Engineer: The target is an oxidoreductase from Bacillales, possibly just one domain of it: MTDESSMQLAVDTIIEAEGRIDILINNAGYGSYGAIEDVTIEEAKQQFEVNVFGLARLTQLVLPHMREQRSGRIINTSSMGGRLTTYFGAWYHATKYAVEAFSDALRMEVKEFGIDVSVIEPGGIKTDWGFIAADKLADSAKGGAYEESALKTSEGMKKQYSSNMLSNPIVVTKAISKAINSNKPKPRYLIGFAAKPLVFLHAILPTRLFDKIIKSAS

The starting binder is a nanobody, numbered sequentially along its chain: QVQLQESGGGLVQTGGSLRLSCKASGRTFGYFEIAWSRQAPGKQREFVASIIWSIGYTYYSGSVKGRFTVSRDNAKETVYLQMNDLKPEDSAVYYCAAIPLFQMGTKGGPREYWGRGTQVTVSS

The two are predicted to dock like this:
């Protein structure tokens, strides 16, 4: 979200039409992979603007309505990359770590107003996004120190997204539906291919061993 | 809530150009990703190109990269698909979709909105 007046208009339009806001789903999926030195600061700022600041501004506009209602459900889409980082994932995963911290603090703040906050943490999901991300990774590294590694990782990503190992996107939809409809929604829904095992391994393995596993898996 | 209308399709010779337009009624594109897809007879719908409205960031499928350009006009709230060097393989119904970056309301709203499509036919 890049324009506060545009977001305010969207909120006002919903209030005028429906009289209340019971659900906010922040489902920003924008991101790009690349070595830290290959991703420009401007592109990194754009990822934060969409994934973090847009989410935050809209939350600020919606909260007074939910607080007055003494009810509401906020569902923020993070990633398993908000719990661990992968090779070439630095800027994108930094935004998802920020969403995790933001959501944890928000959940504690708004509980007294009857508002629930849930974070959806997808792992590997079979979508066209994976092919696009792979191509942008390779393009970002052209002529630089990471050109060979980025090409290898890009080819590995395309192979993975062509396989049947990744989870169907429906698992994300089902998790969101549970967060909306459950009497007592969970704070987190860690779902999809490799999400639970990788988060577990990240928590228990020595850092250098985990780095080796993550790099070899790309 | 959001009604999309594609325009600009038609019949064109191989090597020619067309520009498709996608407009929304009832709402602005401000928090949407706008995507173009196409479907040829007997084939599955395939991704063509998209733009994240708020930041102008674009994506292209490999089959159209270098020939097609997606762009936006903020004042007209319109997304364009400029298609150059058209080939018979590009013949399809082209659909515009709007994919919200966030959803809100009493029910959360749809995850995506689709237009009716516009026919592009490239003759040999």
């Amino acid at each position: 979200m890049t324009d506060e007046s545009s977001m305010q208009l969207a909120v006002d339009t919903i209030i005028e039409a429906e009289g209340r806001i019971d659900i906010l789903i922040n489902n920003a999926g924008y991101g790009s992979y690349g070595a830290i030195e290959d991703v420009t600061i401007e592109e990194a700022k754009q990822q934060f603007e969409v994934n973090v600041f847009g989410l935050a501004r809209l939350t600020q506009l919606v909260l007074p309505h939910m607080r007055e209602q003494r009810s509401g459900r906020i569902i923020n889409t993070s990633s398993m990359g908000g719990r661990l980082t992968t090779y070439f994932g630095a800027w994108y995963h930094a935004t998802k770590y920020a969403v995790e911290a933001f959501s944890d603090a928000l959940r504690m703040e708004v509980k007294e107003f009857g508002i629930d906050v849930s974070v959806i943490e997808p792992g590997g999901i079979k979508t066209d996004w994976g092919f696009i991300a792979a191509d942008k990774l390779a393009d970002s590294a052209k002529g630089g120190a990471y050109e060979e590694s980025a090409l290898k990782t890009s080819e590995g990503m395309k192979k993975q997204y062509s396989s049947n190992m990744l989870s169907n996107p429906i698992v994300v939809t089902k998790a969101i539906s549970k967060a909306i409809n459950s009497n007592k929604p969970k704070p987190r829904y860690l779902i999809g291919f490799a999400a639970k095992p990788l988060v577990f391994l990240h928590a228990i393995l020595p850092t250098r061993l985990f780095d080796k596993i993550i790099k070899s898996a790309s | 809530q959001v009604q999309l209308q594609e325009s600009g399709g038609g019949l064109v010779q191989t090597g020619g150009s067309l520009r498709l337009s996608c407009k929304a009624s009832g709402r602005t594109f401000g928090y949407f990703e706008i995507a173009w897809s196409r479907q040829a007879p007997g084939k599955q719908r395939e991704f063509v190109a998209s733009i994240i409205w708020s930041i102008g960031y674009t994506y292209y499928s490999g089959s159209v990269k270098g020939r097609f350009t997606v762009s936006r006009d903020n004042a007209k709230e319109t997304v364009y698909l400029q298609m150059n060097d058209l080939k018979p393989e590009d013949s399809a119904v082209y659909y515009c979709a709007a994919i919200p970056l966030f959803q809100m309301g009493t029910k959360g709203g749809p995850r995506e909105y689709w237009g009716r499509g516009t026919q592009v036919t490239v003759s040999s």

Analyst: Every structure and outcome here is a prediction, and none comes from a binding measurement.

Engineer: The first trial is Leu101→Ile in the binder's CDR3. The leucine's backbone hydrogen-bonds to the backbone of target Asn27 and Ala28. What happens?

Analyst: Predicted binding is reduced. Ile101 keeps the bond to Asn27 but only rests against Ala28, and binder Thr106 loses its hydrogen bonds to target Glu18. Binder Phe102 gains contacts, but branching so near the backbone may shift the loop unfavorably.

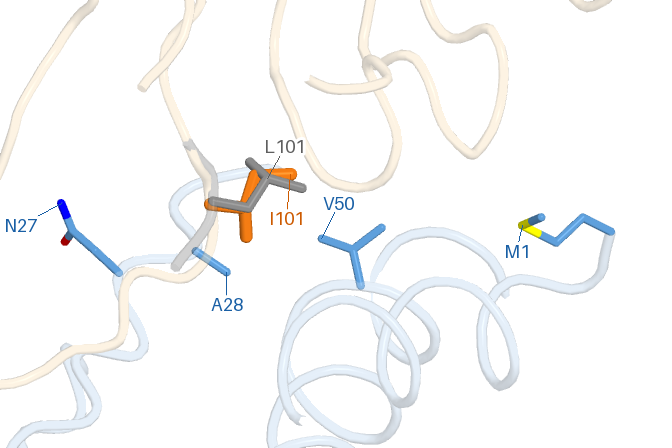
Leu101→Ile near target Asn27 and Ala28, with the old side chain gray, the new one orange and target residues blue. Each close-up shows one of several predicted models, with close polar atoms joined by dashes; a bond that most other predictions lack is treated as absent in the text.

Engineer: Back on the starting design, what about Tyr59→Leu in CDR2? The tyrosine lies against target Ile132 and Lys136.

Analyst: Predicted binding is essentially unchanged, so the start remains the current lead. Leu59 keeps Ile132 and lets go of Lys136, suggesting that an aliphatic side chain is enough here.

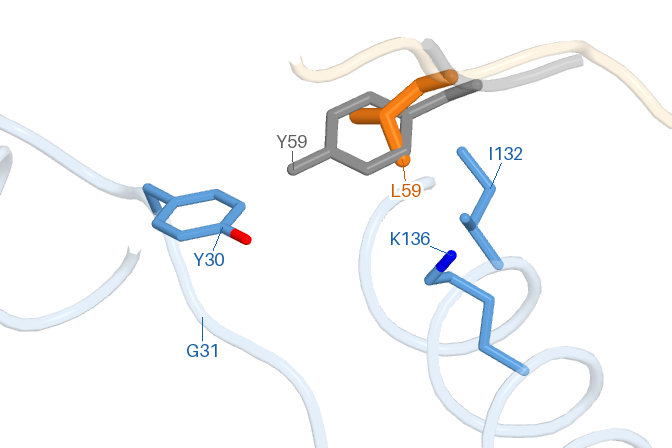
Tyr59→Leu with target Ile132 and Lys136.

Engineer: Next, Tyr59→Trp joins Gly105→Tyr and Gly108→Ala in CDR3. Gly105 makes backbone hydrogen bonds with target Asp22 and Ile23, while Gly108 only grazes Ile23.

Analyst: Together they greatly reduce predicted binding, leaving no reliable placement for the nanobody. A ring at 105 could crowd the backbone pairing, but this trial cannot separate the substitutions.

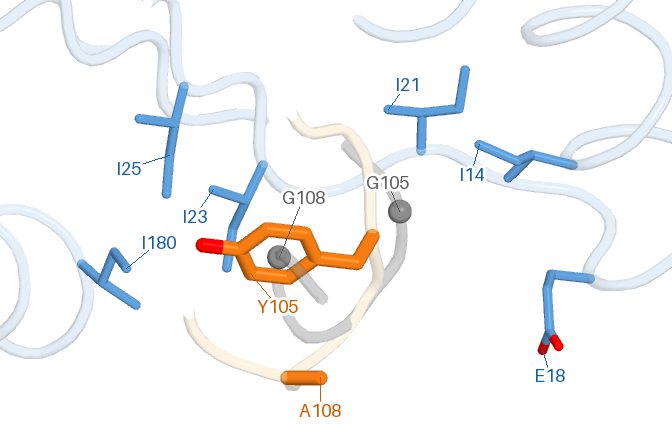
Gly105→Tyr and Gly108→Ala with target Ile14, Ile23, Ile25 and Ile180.

Engineer: How about Tyr31→Ile in CDR1, with Tyr57→Asn in CDR2 and Thr106→Gly? Tyr31 touches target Ala10. Tyr57 meets Tyr30 and Lys136 and hydrogen-bonds to Glu43. Thr106 hydrogen-bonds to Glu18 and sits against Arg20.

Analyst: Predicted binding is sharply reduced, and the complex has no dependable arrangement. All these side chains shrink, so the losses may add up, but none can be singled out.

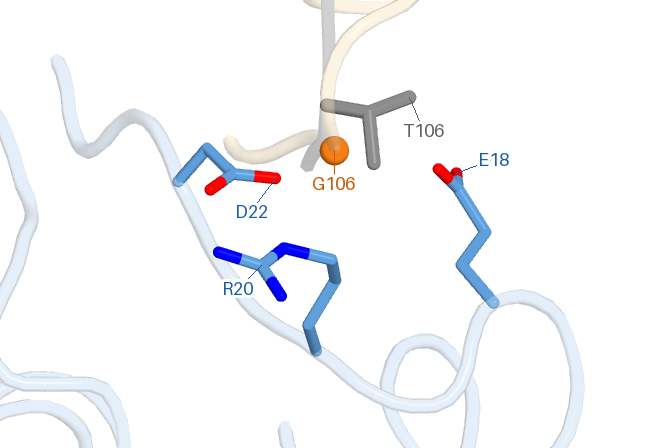
Thr106→Gly with target Glu18, Arg20 and Asp22.

Engineer: And Gly108→Ala alone, where the glycine just brushes target Ile23?

Analyst: Predicted binding is improved, making this the current lead. Ala108 lightly touches target Ile23, Ile25 and Ile180, and binder Arg111 now reaches Thr173, though Thr106 loses its backbone bond to Glu18. The methyl group probably begins to cover a hydrophobic patch between the target's strand and helix.

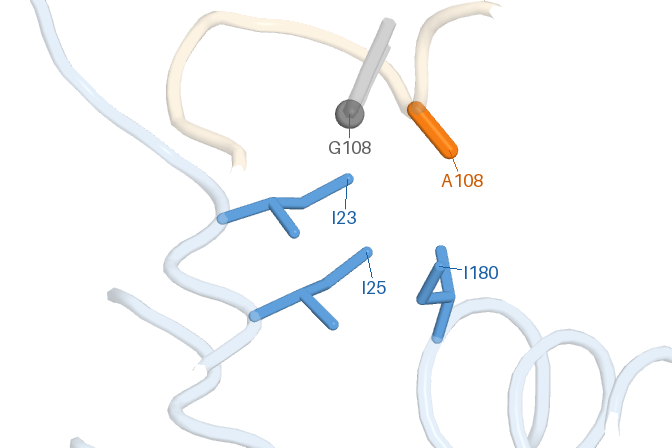
Gly108→Ala with target Ile23, Ile25 and Ile180.

Engineer: With Ala108 carried forward, what does Gly105→Asp do at the backbone pairing with target Asp22 and Ile23?

Analyst: It reduces predicted binding severely, and no trustworthy binding position emerges. There may be little room for a side chain, and a carboxylate would be poorly suited to the nearby target Ile14, Ile21 and Ile23.

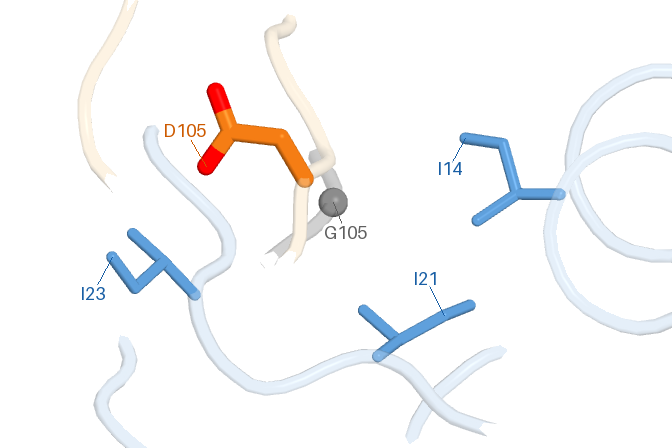
Gly105→Asp with target Ile14, Ile21 and Ile23.

Engineer: Now Ile55→Gly in CDR2, Tyr57→Val and Leu101→Lys. Ile55 contacts target Tyr30 and Val50, Tyr57 contacts Tyr30, Lys136 and Glu43, and Leu101 pairs with Asn27 and Ala28.

Analyst: Predicted binding is reduced. Gly55 makes no lasting contact, and Val57 touches Tyr30 and Gln46 but loses Glu43 and Lys136. Lys101, like the earlier isoleucine, gives up the backbone bond to Ala28. Lost hydrophobic cover and weaker pairing could both contribute.

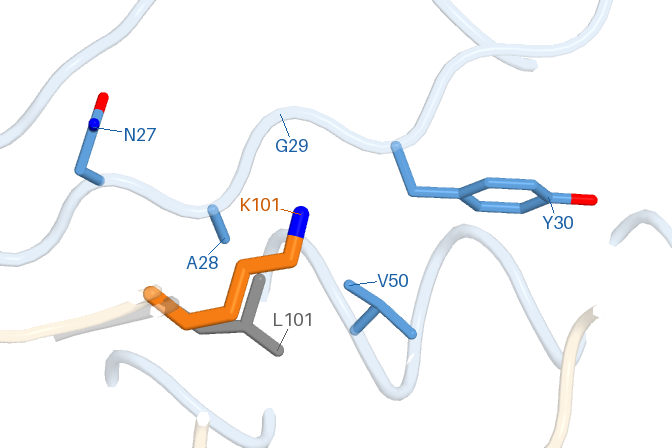
Leu101→Lys with target Asn27, Ala28, Tyr30 and Val50.

Engineer: What about Thr106→Leu, where the threonine lies against target Glu18 and Arg20?

Analyst: Predicted binding stays about level, and the current lead stands. Leu106 touches the same residues, presumably along the hydrocarbon parts of their side chains. The threonine hydroxyl seems dispensable in this design.

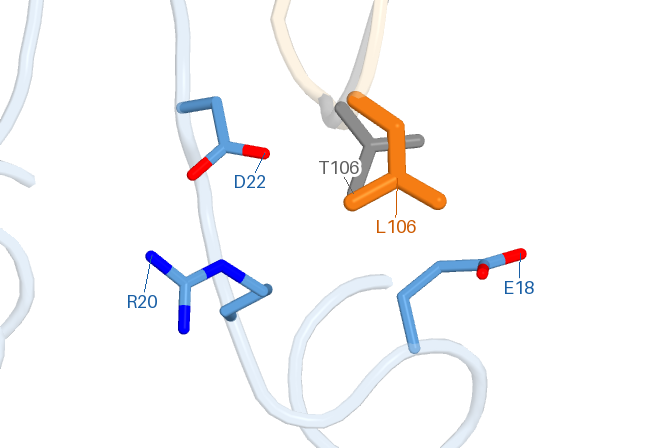
Thr106→Leu with target Glu18, Arg20 and Asp22.

Engineer: Then Ala108→Arg. The alanine is in light contact with target Ile23, Ile25 and Ile180.

Analyst: Predicted binding is greatly reduced, with no convincing bound arrangement. Those isoleucines offer no partner for a charge, so burying arginine among them is likely costly.

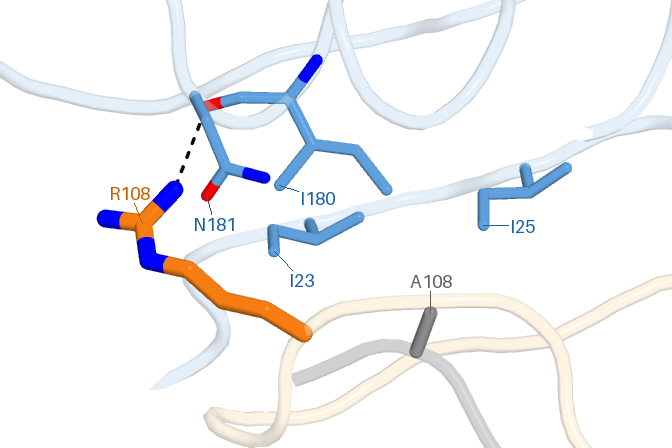
Ala108→Arg with target Ile23, Ile25, Ile180 and Asn181.

Engineer: The next trial is Phe102→Leu in CDR3. The ring rests on Leu58, in a target helix.

Analyst: This markedly reduces predicted binding, and the nanobody's position becomes uncertain. Leucine is hydrophobic too, so the site probably needs the size or flat shape of the ring.

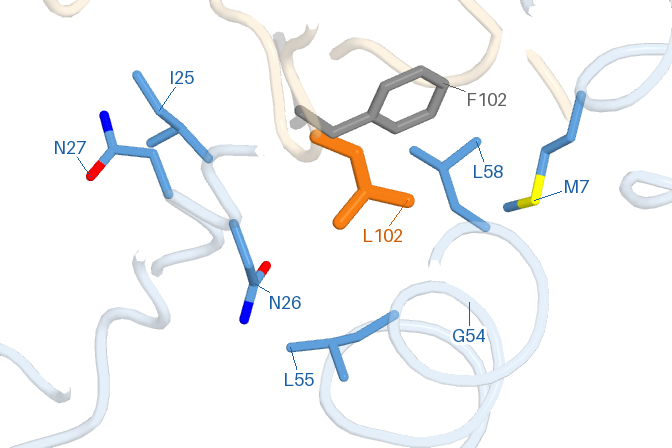
Phe102→Leu with target Met7, Asn26, Leu55 and Leu58.

Engineer: Suppose Phe102→Leu comes with Tyr57→Asn and Leu101→Ser. That alters the residues touching target Leu58, the group of Tyr30, Glu43 and Lys136, and the backbone of Asn27 and Ala28.

Analyst: Again predicted binding is heavily reduced, without a reliable complex. Phe102→Leu does that alone, so we learn only that the other substitutions do not rescue it.

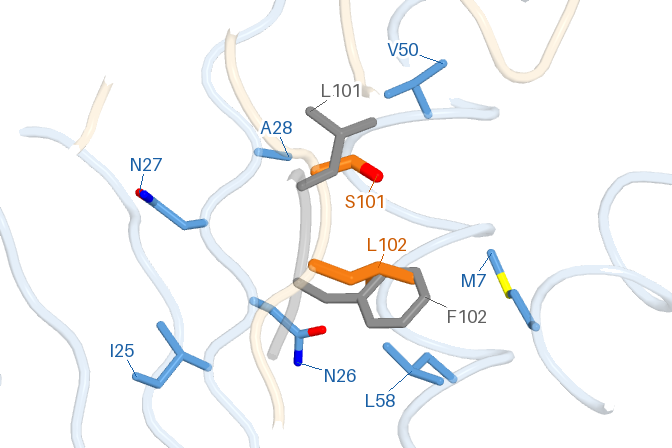
Phe102→Leu and Leu101→Ser with target Asn27, Ala28, Val50 and Leu58.

Engineer: What about Tyr57→Gly alone, removing the side chain that meets target Tyr30, Lys136 and Glu43?

Analyst: Predicted binding is practically unchanged, and the current lead keeps its tyrosine. Gly57 has no persistent contact with the target, and the contacts do not explain why that costs so little. Tyr57 apparently contributes less than its appearance suggests.

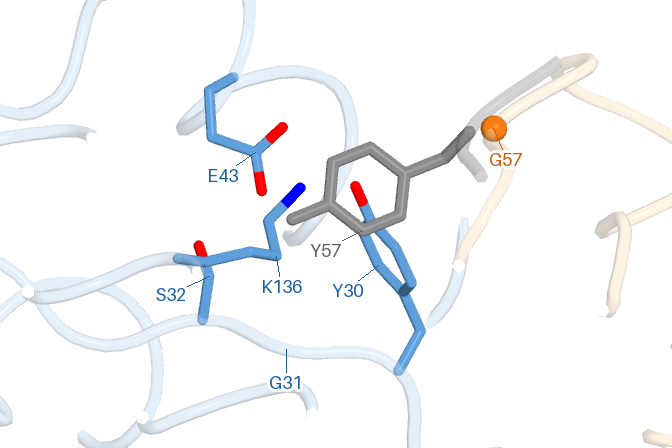
Tyr57→Gly with target Tyr30, Glu43 and Lys136.

Engineer: Next come Tyr59→Met, Ala108→Met and, in CDR3, Arg111→Leu. In the current lead, Tyr59 touches target Trp129 and Ile132, Ala108 skims Ile23, Ile25 and Ile180, and Arg111 hydrogen-bonds to Thr173.

Analyst: The combination improves predicted binding and becomes the current lead. Met59 keeps Ile132, Met108 settles against Ile25, Ile176 and Ile180, and Leu111 lies on Thr173 and Ile176. Binder Thr106 also regains its backbone bond to Glu18. Fuller cover of the hydrophobic patch is a plausible reason, though this trial cannot divide the credit.

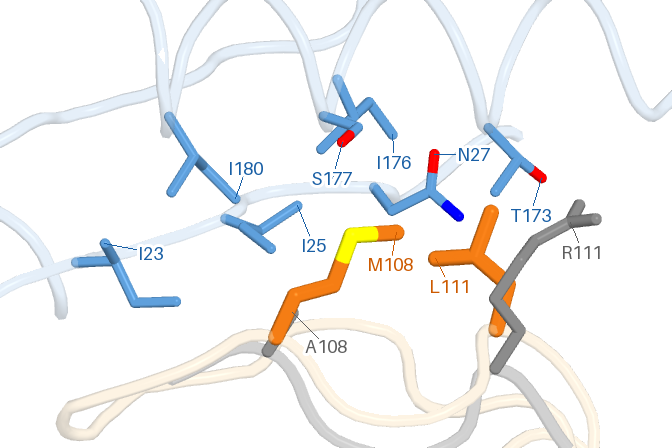
Ala108→Met and Arg111→Leu with target Ile25, Thr173, Ile176 and Ile180.

Engineer: Keeping all three, what about Gln103→Leu, Gly105→Ser and Thr106→Leu? Gln103 in CDR3 touches target Ile25 and pairs with its backbone, Gly105 pairs with Asp22 and Ile23, and Thr106 engages Glu18 and Arg20.

Analyst: Predicted binding is strongly reduced, and no placement is credible. Leu106 is tolerated in the earlier lead, so suspicion falls on 103 or 105. Every variant so far with a side chain at 105 fares badly, but serine is not isolated here.

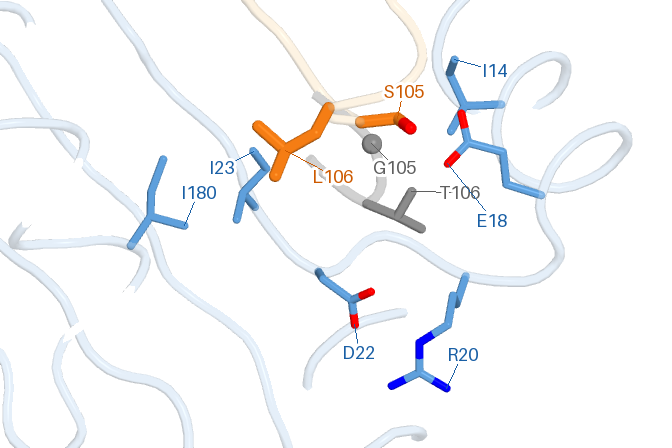
Thr106→Leu and Gly105→Ser, laid onto the earlier design's pose, with target Glu18, Arg20, Asp22 and Ile23.

Engineer: And Met108→Gly, where the methionine sits against target Ile25, Ile176 and Ile180?

Analyst: The reduction in predicted binding is large. Gly108 makes only glancing contact with Ile23, Ile25 and Ile180, probably leaving the patch unfilled. This isolates Met108 as important in the current lead, although the starting design manages with glycine alongside Tyr59 and Arg111.

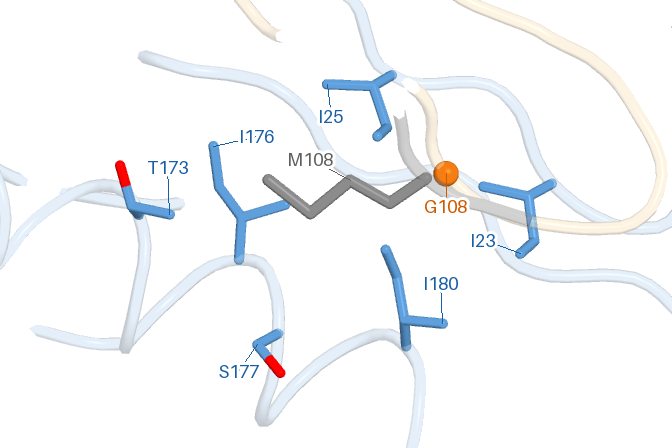
Met108→Gly with target Ile23, Ile25, Ile176 and Ile180.

Engineer: Now Tyr31→Phe with Phe102→Leu and Gly105→Ser. Tyr31 here hydrogen-bonds to the backbone of target Asp3 and Met7 and touches Ser6 and Met7. Phe102 rests on Leu58, and Gly105 pairs with Asp22 and Ile23.

Analyst: Predicted binding is greatly reduced. Phe31 touches Ser6, Met7 and Ala10 but lacks the hydroxyl for those bonds. Leu102 meets Asn26 and Leu58, and Ser105 keeps the backbone pairing. Binder Met104 loses target Leu24, and Thr106 loses its hydrogen bonds to Glu18. Phe102→Leu is a likely contributor, given its effect alone, and retaining contacts evidently does not ensure a good fit.

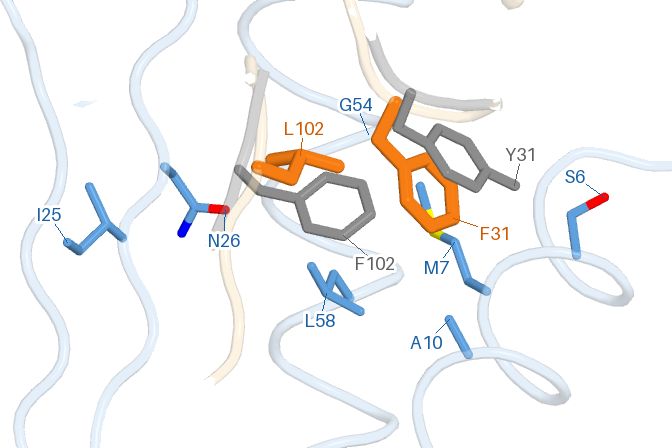
Tyr31→Phe and Phe102→Leu with target Ser6, Met7, Ala10, Asn26 and Leu58.

Engineer: Which design comes out best overall?

Analyst: The one carrying Tyr59→Met, Gly108→Met and Arg111→Leu. Its predicted binding is improved over the start, with moderate confidence in the modelled interface. Its sequence is: QVQLQESGGGLVQTGGSLRLSCKASGRTFGYFEIAWSRQAPGKQREFVASIIWSIGYTMYSGSVKGRFTVSRDNAKETVYLQMNDLKPEDSAVYYCAAIPLFQMGTKMGPLEYWGRGTQVTVSS

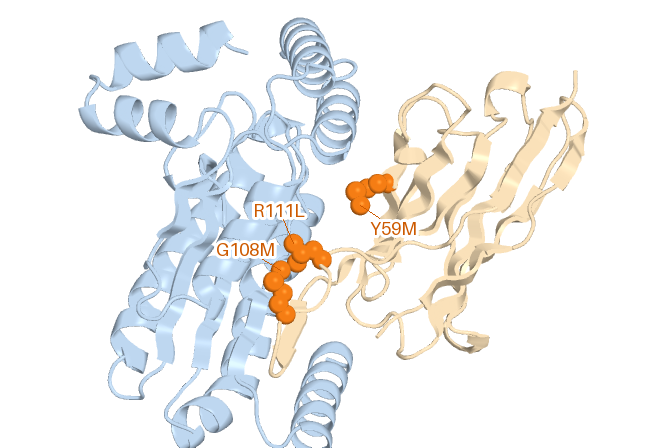
The whole final complex, with the target pale blue, the binder pale orange and the side chains that differ from the start as orange spheres.

Engineer: So what does this target want from a binder?

Analyst: The predictions favor a CDR3 that pairs with the target's backbone along the stretch from Asp22 to Ala28, through binder Leu101, Gln103 and Gly105, and lays hydrophobic side chains beside it. They favor leucine at 101, the phenylalanine ring at 102 against target Leu58, and glycine at 105, though only aspartate is tried alone there. Binder Met104 nestles among target Ala10, Val11, Ile14, Ile21, Leu24 and Leu58 and looks central, but is never varied.

The clearest predicted gain comes from a nonpolar side chain at 108, with methionine reaching target Ile25, Ile176 and Ile180. Leu111 extends that cover, though its own share is unknown. Binder positions 57, 59 and 106 look more forgiving, accepting glycine, leucine and leucine respectively with little predicted change.

The predictions argue against arginine or a return to glycine at 108, shrinking Phe102 to leucine, adding a side chain at 105, and substitutions at 101 that loosen the backbone pairing.